Design review of a minibinder against a PTS EIIA type-1 domain

The starting design was a 64-residue minibinder that laid its second strand along a PTS EIIA type-1 domain-containing protein from Lactobacillales, with its first strand, second helix and an adjoining loop also meeting the surface. All structures and binding effects described here were predicted by computation, and none was measured.

Target sequence: MFNLFKNDKGAPFYAPSNGRLINITQISDPVFSSKMLGDGYGIEPSDGDIYAPIYGKVTTVFPTKHAIGLVTKSGDEVLVHIGIDTVELAGKPFQVFVQVGDKVSPKHKIAHVDLNMLDRLEKPKTIIVVYTNRQTEAVFDEIKAKEVVVGEEIGKIN

Starting design: DEDARSRFLLLKLIFEDEDGNPEEFNIYLELEGMTAKEKKEAVREARRKFPEAVFTPLPEDELQ

The predicted pose of the binder on its target:
Amino acid sequence: MFNLFKNDKGAPFYAPSNGRLINITQISDPVFSSKMLGDGYGIEPSDGDIYAPIYGKVTTVFPTKHAIGLVTKSGDEVLVHIGIDTVELAGKPFQVFVQVGDKVSPKHKIAHVDLNMLDRLEKPKTIIVVYTNRQTEAVFDEIKAKEVVVGEEIGKIN
Amino acid sequence: DEDARSRFLLLKLIFEDEDGNPEEFNIYLELEGMTAKEKKEAVREARRKFPEAVFTPLPEDELQ
């Protein structure tokens, strides 16, 4: 496949799970939906397997395993946050399959969450992807709710 | 009313890798357009969500 323009400068981002893609403003927690932590998107997951939303490297694994920090090759810091108010669960629903320094891609499973446990504990299951060291980006405003599969390219950020 | 003048607060999450080396993940908490009361509430919520974070004063965001 030959690209006539040759300069495709965007860094793609992908669905980290199967489910329903939503705009970040539709997330039920205003800490995320206000974009106070940065811009991004959410997935209401249909299963508990979570993949990297970007090509990059793991920069941190939170001690409570509910969140993972990643960095892209261009230096964007990306937070993958599993559920809402899940830090207080002390890691019980979560398995993390990566460690700091690991290279990751959208084909790389990084975590598993027990969605049934989140339901029993009445925690929202939303998977949240936030770019934490950037300004708001118009590409995220264009996100409309739709069904997605893990690894599906959602858009590109410049 | 010093909180009312801040635009950003840097949340620094500092972790050690398996070799004991420090690593950090940075969250620039955007506070522009918030009242002092709103900023206090936002910081309280951020502390609740990221209890491991070190909240760094914003002189590095010096142009705020």
């Amino acid at each position: 496949m030959f690209n006539l323009f040759k300069n495709d400068k965007g860094a793609p981002f992908y669905a980290p799970s199967n489910g329903r893609l939503i705009n970040i403003t539709q997330i039920s927690d205003p800490v995320f939906s206000s974009k106070m932590l940065g811009d991004g998107y959410g997935i209401e997951p249909s299963d508990g397997d979570i993949y990297a939303p970007i090509y990059g490297k793991v920069t941190t694994v939170f001690p409570t395993k509910h969140a993972i920090g990643l960095v892209t090759k261009s230096g964007d810091e990306v937070l993958v946050h599993i559920g809402i108010d899940t830090v207080e669960l002390a890691g019980k629903p979560f398995q993390v399959f990566v460690q700091v320094g690991d290279k990751v891609s959208p084909k790389h499973k990084i975590a598993h969450v027990d969605l049934n446990m989140l339901d029993r504990l009445e925690k929202p299951k939303t998977i949240i992807v936030v770019y934490t060291n950037r300004q708001t980006e118009a590409v995220f405003d264009e996100i409309k709710a739709k069904e997605v599969v893990v690894g599906e390219e959602i858009g590109k950020i410049n | 009313d010093e909180d009312a003048r801040s635009r950003f607060l840097l949340l620094k999450l500092i972790f050690e890798d398996e070799d004991g080396n420090p690593e950090e993940f940075n969250i620039y908490l955007e506070l522009e357009g918030m009242t002092a009361k709103e900023k206090k509430e936002a910081v309280r919520e951020a502390r609740r969500k990221f209890p491991e974070a070190v909240f760094t004063p914003l002189p590095e965001d010096e142009l705020q």

On the binder's second strand, Phe25 sat among target Thr60, Gly69, Glu77, Val78 and Leu79, while Asn26 and Glu30 made backbone hydrogen bonds across the interface. From the helix, binder Arg48 formed a salt bridge with target Asp85, and binder Lys49 with both Asp29 and Asp85. In the following loop, binder Phe50 rested against target Leu37, Phe62 and Leu79.

1. The first variant combined p.Glu30Asn + p.Ala53Met. Binder Glu30, on the second strand, shared a backbone hydrogen bond with target Met36, while loop residue Ala53 had no consistent partner. The variant outperformed the starting design in silico and became the current lead, carrying both changes forward. Asn30 kept the bond and also nestled against Met36, Met53 reached target Phe62, and binder Phe8 met target Thr136. Added packing probably helped, although neither change could be credited alone.

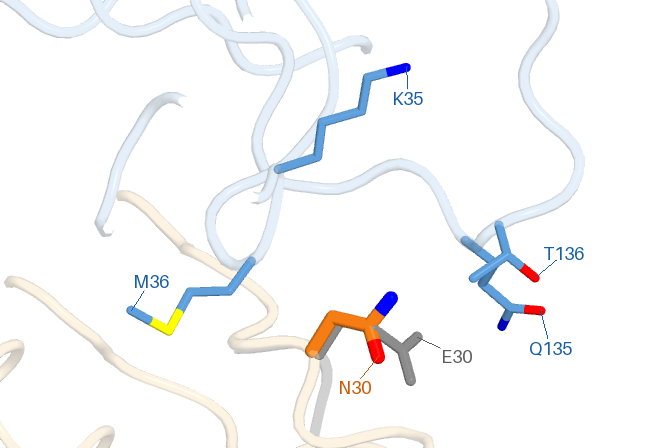
The p.Glu30Asn change, with the old side chain in gray, the new one in orange and target Lys35, Met36, Gln135 and Thr136 in blue. Each close-up shows one of several predicted models, with close polar atoms joined by dashes; the text follows the consensus of the predictions, so the two can differ.

2. The change p.Glu52Ile replaced a binder loop residue that leaned on target Pro63 and hydrogen-bonded to Thr64. In silico, it underperformed the current lead. Ile52 still touched Pro63, but the hydrogen bond was gone, as was the contact between binder Phe8 and target Thr136. The threonine hydroxyl likely favored a polar partner, which a hydrocarbon side chain could not supply.

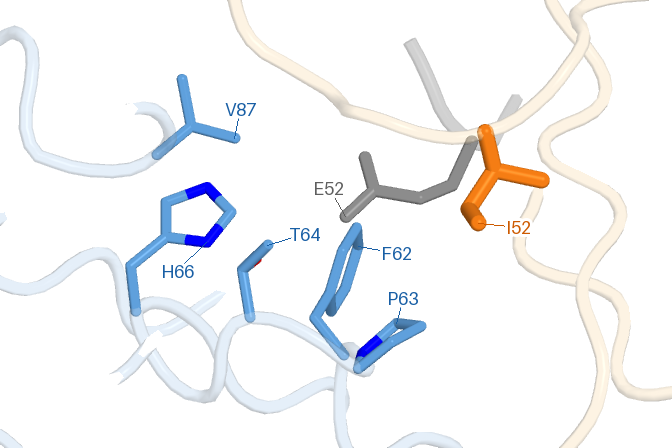
The p.Glu52Ile change beside target Phe62, Pro63 and Thr64.

3. With p.Phe25Gln, an amide replaced the second-strand ring that contacted target Thr60, Gly69, Glu77, Val78, Leu79 and Thr132. This variant underperformed in silico. It could not be placed reliably on the target, so its contacts were unknown. Loss of the ring's broad packing face was a plausible cause.

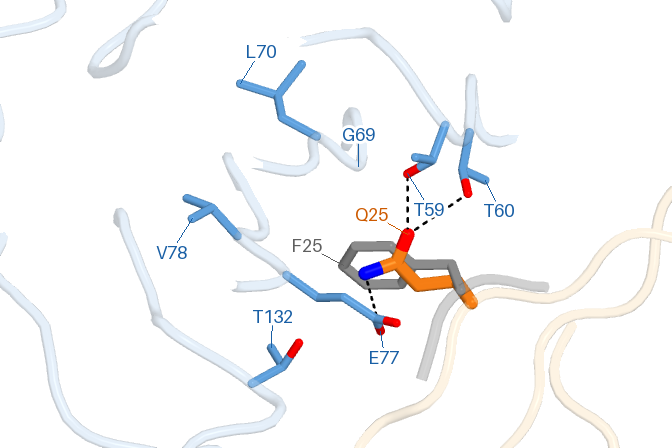
The p.Phe25Gln change among target Thr60, Gly69, Glu77 and Val78.

4. At the same position, p.Phe25Ala cut the ring lying against the target's strands back to a methyl group. The result underperformed the current lead by a wide margin in silico. No dependable arrangement of the complex emerged; presumably alanine left most of the ring's space unfilled.

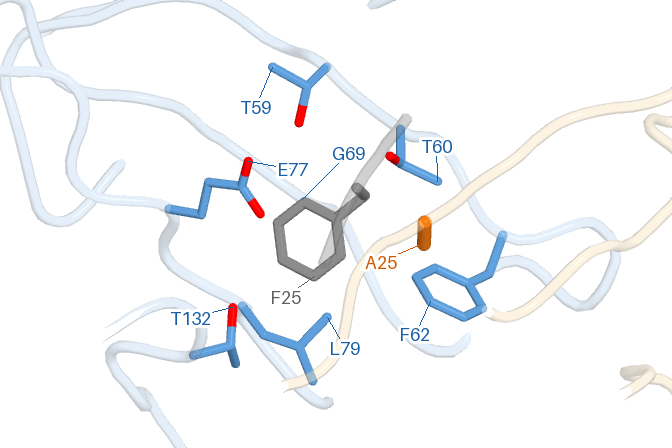
The p.Phe25Ala change with target Thr60, Gly69, Glu77 and Leu79.

5. In the binder loop, p.Met53Trp enlarged the side chain touching target Phe62. It underperformed in silico. Trp53 still reached Phe62, and binder Phe50 gained contact with that ring, while binder Phe8 lost target Thr136. These contacts did not clearly explain the decline, though a flexible methionine may have fitted more easily than a rigid indole.

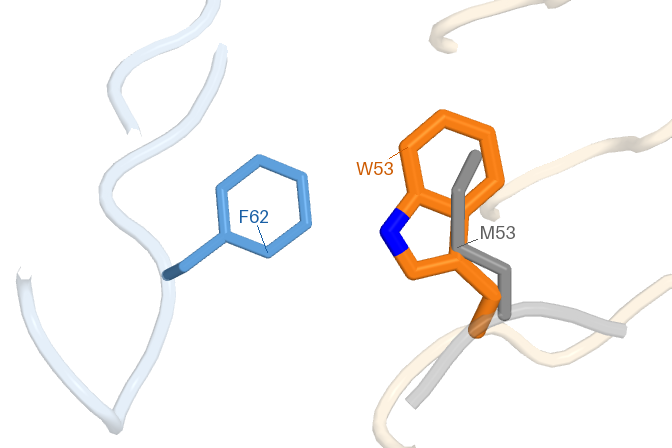
The p.Met53Trp change next to target Phe62.

6. The change p.Phe25Glu put a carboxylate where the binder's ring had met target Gly69, Glu77, Leu79 and their neighbors. In silico, this variant heavily underperformed the current lead, and its placement was uncertain. It fared worse than the similarly shaped glutamine, which suggested an extra cost for burying negative charge near target Glu77.

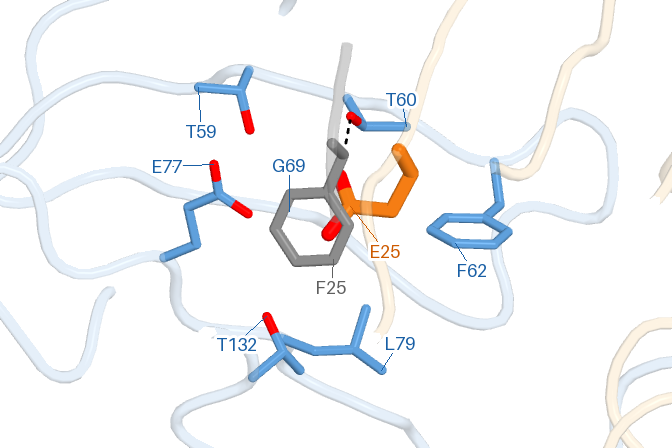
The p.Phe25Glu change near target Gly69, Glu77, Leu79 and Thr132.

7. Near the binder's C terminus, p.Leu63Glu altered a loop residue with no lasting target contact. The variant performed on a par with the current lead in silico and was not kept. Glu63 likewise found no partner, which probably explained the tolerance. The contact between binder Phe8 and target Thr136 vanished here too, so its loss alone seemed a poor explanation for declines elsewhere.

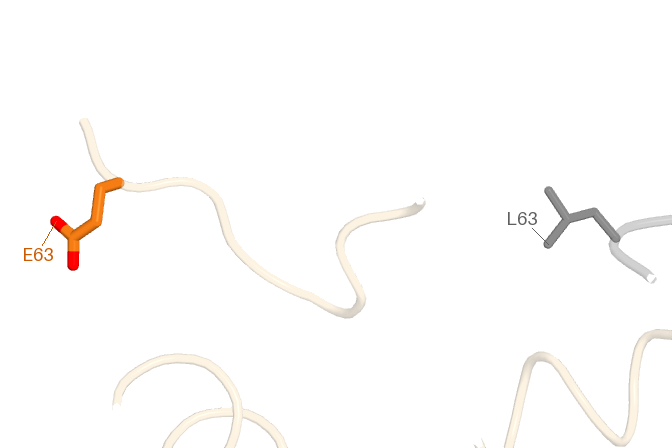
The p.Leu63Glu change, with the old binder laid onto the new pose and no target residue close enough to draw.

8. The pair p.Phe8Asn + p.Phe25Ile exchanged two binder rings: Phe8 on the first strand, which touched target Thr136, and Phe25, which occupied the site around target Gly69 and Leu79. Together they underperformed severely in silico. The model gave no trustworthy position for the binder. A branched isoleucine may have been a poor substitute for a flat ring, but the two effects could not be separated.

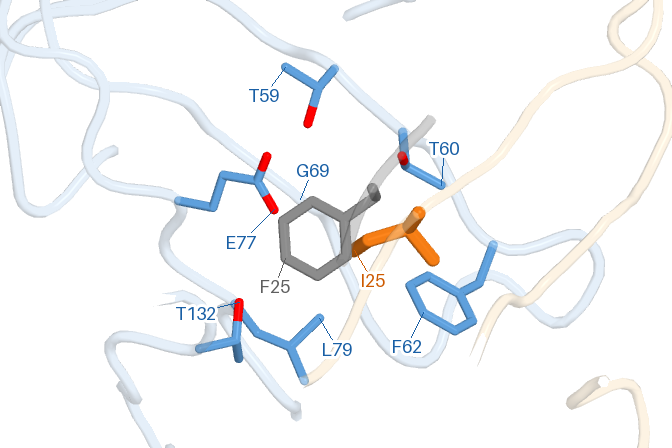
The p.Phe25Ile change among target Thr60, Gly69, Glu77 and Leu79.

9. Made alone, p.Phe25Leu offered an aliphatic side chain to the target residues around the ring, including Thr60, Val78 and Leu79. It greatly underperformed the current lead in silico, with no well-defined binding geometry. Hydrophobicity by itself thus appeared insufficient, pointing to a need for the ring's shape or reach.

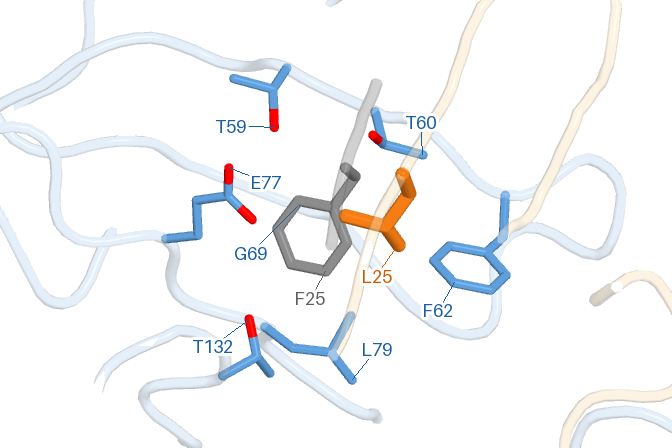
The p.Phe25Leu change with target Thr60, Gly69, Leu79 and Thr132.

10. In p.Leu13Tyr + p.Pro51Leu, the binder residues replaced were first-strand Leu13, against target Phe62, and loop Pro51, against target Val87. This combination underperformed by a large margin in silico, and no new contacts could be assigned with confidence. Tyrosine might have crowded the interface, or losing proline might have loosened the loop carrying binder Phe50; neither change was tested alone.

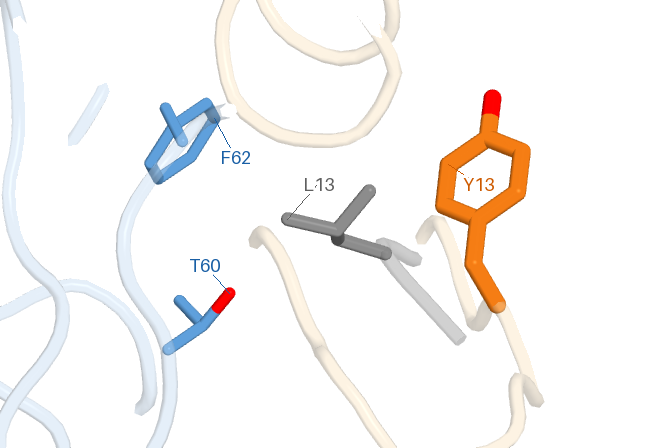
The p.Leu13Tyr change near target Thr60 and Phe62, with the variant laid onto the earlier design's pose.

11. The change p.Phe25His set a smaller, polar ring in place of the one spanning target Thr60, Leu79 and Thr132. It underperformed in silico, though less than leucine had. His25 stayed against target Gly69, Glu77 and Val78 and hydrogen-bonded to Thr59 and Thr132, but no longer reached Thr60 or Leu79. Among other shifts, binder Lys49 gained target Phe32 and His66, and binder Met53 lost target Phe62. A flat ring seemed to preserve part of the fit, without the new hydrogen bonds repaying the lost packing.

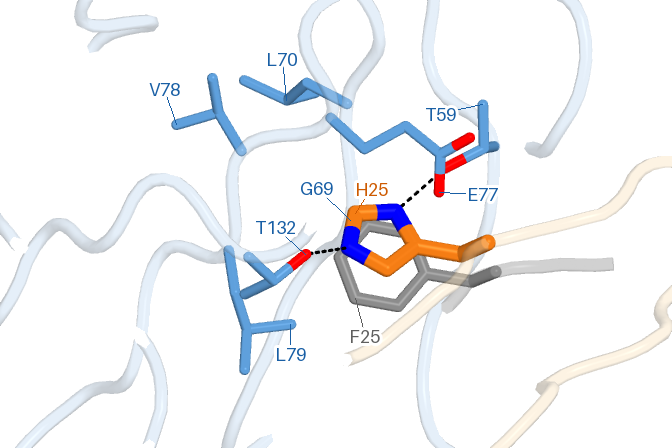
The p.Phe25His change beside target Thr59, Gly69, Glu77, Val78 and Thr132.

12. On the first strand, p.Leu13Phe made an aromatic residue of the leucine touching target Phe62. In silico the variant roughly matched the current lead, which was retained. Phe13 lay against target Thr60 and Pro63 instead, binder Phe15 lost Thr60, and binder Lys49 gained target Phe32. The larger side chain apparently traded contacts without a net benefit.

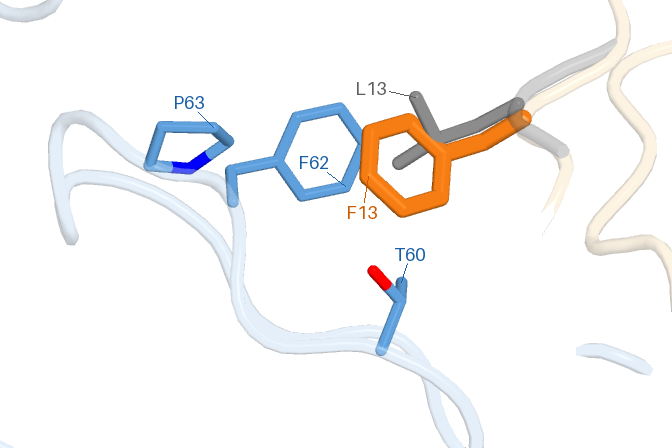
The p.Leu13Phe change with target Thr60, Phe62 and Pro63.

13. The change p.Glu18Lys reversed the charge of a binder loop residue that only grazed target Gln99. This variant outperformed the current lead in silico and took its place. Lys18 itself merely brushed target Gln99 and Val100, but binder Glu23 gained a salt bridge to target Lys57 and contact with Thr59, and binder Asn26 settled against target Glu77. The benefit may have been indirect, with lysine easing repulsion within a very acidic stretch of the binder.

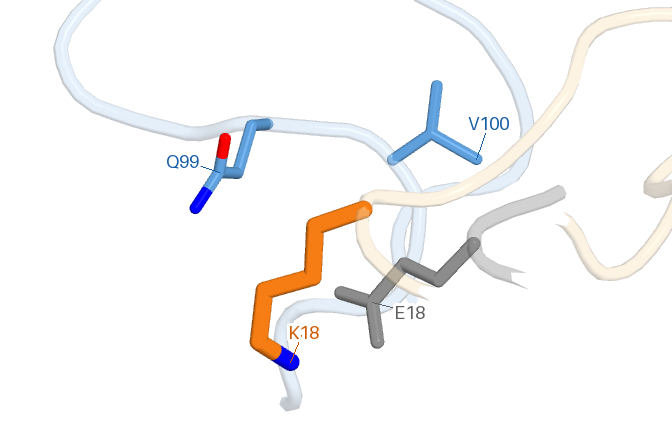
The p.Glu18Lys change near target Gln99 and Val100.

14. On the second strand, p.Glu23Arg reversed the charge that paired with target Lys57, in a side chain also touching Thr59 and Val100. It underperformed in silico. Arg23 held no stable contact, and binder Asp17, Phe25 and Asn26 lost packing against target Val100, Thr132 and Glu77, respectively. Replacing attraction to Lys57 with repulsion probably unsettled this stretch of the interface.

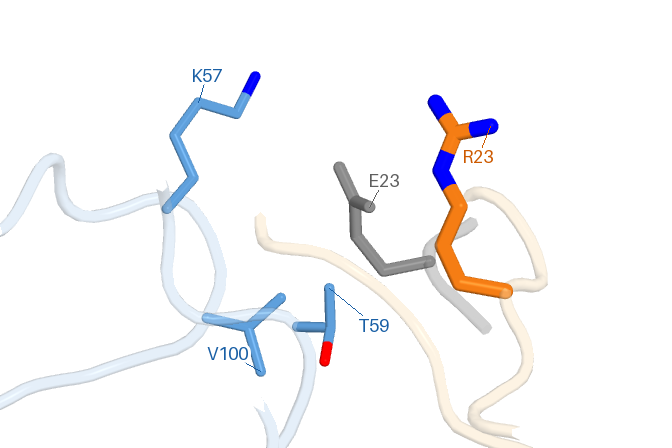
The p.Glu23Arg change beside target Lys57, Thr59 and Val100.

15. Further along that strand, p.Ile27Thr introduced a smaller, polar residue where isoleucine had rested on target Leu37 and Thr132. The variant underperformed the current lead in silico. Thr27 only skimmed those residues and Asn133. A few contacts appeared elsewhere, but others went, including the salt bridge from binder Glu23 to target Lys57. Both side chains are beta-branched and suit strands, so reduced nonpolar bulk was the likelier cause.

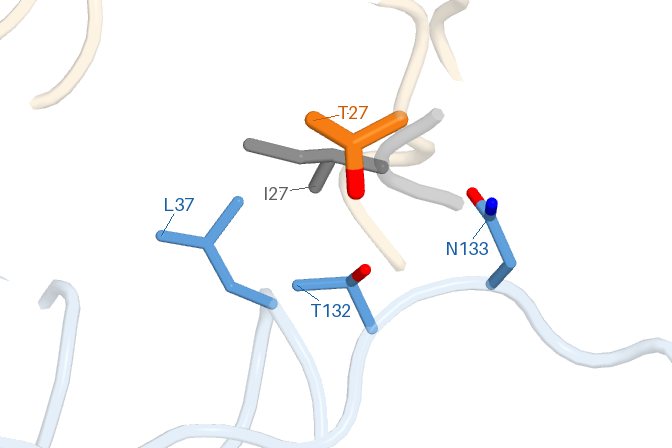
The p.Ile27Thr change with target Leu37, Thr132 and Asn133.

16. With p.Phe50Glu, an acid replaced the binder loop ring seated against target Leu37, Phe62, Leu79 and His81. In silico it underperformed sharply, and the binder's position was left unresolved. This largely nonpolar patch probably offered a carboxylate little compensation for shedding water, and the ring's packing was forfeited as well.

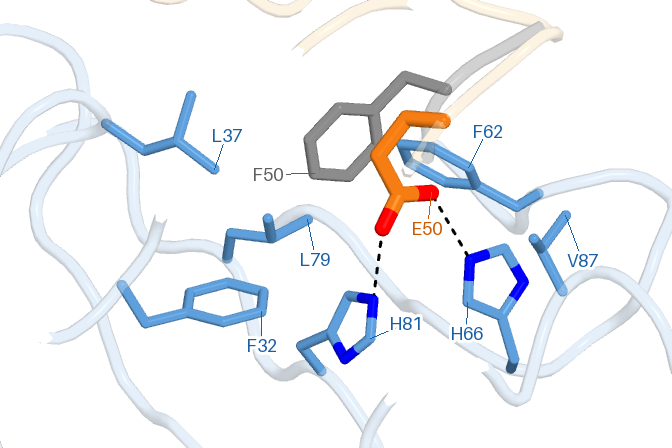
The p.Phe50Glu change among target Leu37, Phe62, Leu79 and His81.

17. The change p.Phe15Gly removed a first-strand side chain that, in the current lead, lay against target Val100. The variant outperformed by a wide margin in silico and became the current lead. Gly15 made only glancing contact with target Thr59, Thr60 and Val100. Binder Phe25 and Glu52 both gained target Phe62, and Glu52 hydrogen-bonded to the backbone of target Thr64. Meanwhile, binder Lys49 lost target Phe32 and His66, and binder Phe50 lost Phe62. Removing the bulky ring may have let neighboring groups seat better, although the contacts did not fully explain so large a gain.

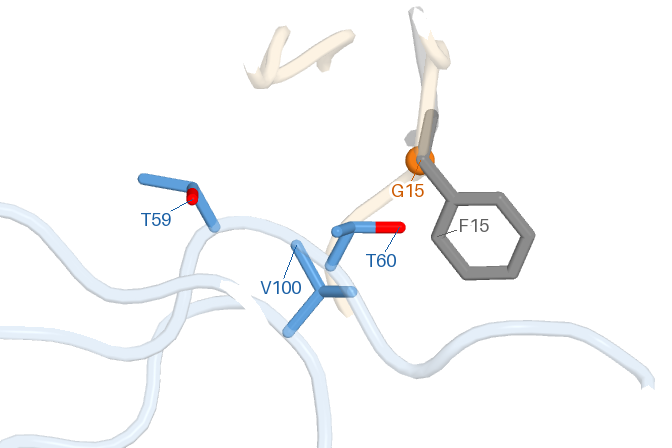
The p.Phe15Gly change near target Thr59, Thr60 and Val100.

18. The change p.Phe25Tyr added a hydroxyl to the binder ring now surrounded by target Thr60, Phe62, Gly69, Glu77, Val78, Leu79 and Thr132. It strongly underperformed the current lead in silico. Tyr25 lost Glu77, Val78 and Thr132, binder Asn26 and Tyr28 formed backbone hydrogen bonds to target Asn133, and the salt bridge from binder Glu23 to target Lys57 broke. The site seemingly could not house the hydroxyl without displacing the strand.

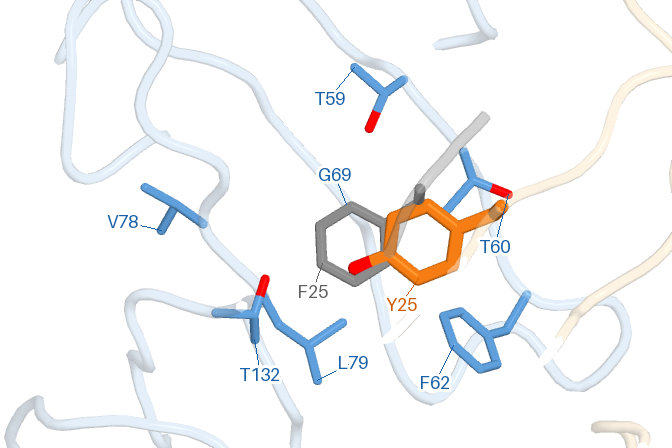
The p.Phe25Tyr change among target Thr60, Phe62, Gly69 and Leu79.

The best design overall was variant 17, which carried p.Phe15Gly + p.Glu18Lys + p.Glu30Asn + p.Ala53Met and far outperformed the starting design in silico.

Final design: DEDARSRFLLLKLIGEDKDGNPEEFNIYLNLEGMTAKEKKEAVREARRKFPEMVFTPLPEDELQ

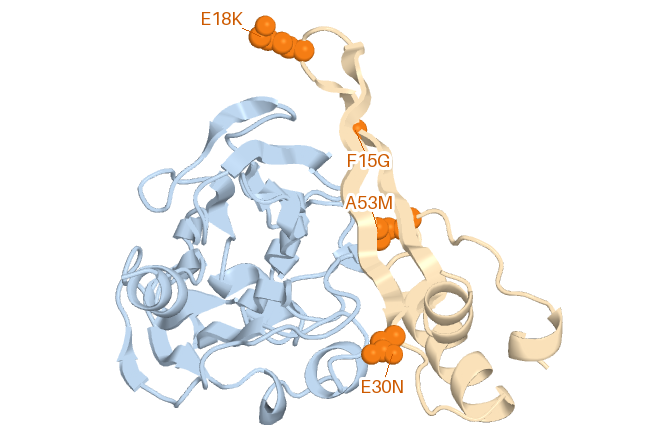
The whole final complex, with the target in pale blue, the binder in pale orange and side chains that differ from the start as orange spheres.

Against this target, the predictions favored two phenylalanine anchors on the binder: Phe25 against the target strands around Gly69 and Leu79, and Phe50 against target Leu37, Leu79 and His81. The evidence was fullest at position 25, where every replacement underperformed; position 50 was tested only with glutamate. Around these anchors, they favored nonpolar bulk at binder position 27 for target Leu37, an acid at 23 for target Lys57, and a hydrogen-bonding glutamate at 52 for target Thr64. Backbone hydrogen bonds from the second strand, and salt bridges from the helix to target Asp29 and Asp85, featured in both the starting and final models but were not tested directly.

At the margins of the interface, predicted binding was better with glycine than phenylalanine at binder position 15, with lysine than glutamate at 18, and with Asn30 and Met53 introduced together. The predictions argued against negative charge at either anchor, a smaller or hydroxylated side chain at 25, positive charge facing target Lys57, and tryptophan at 53.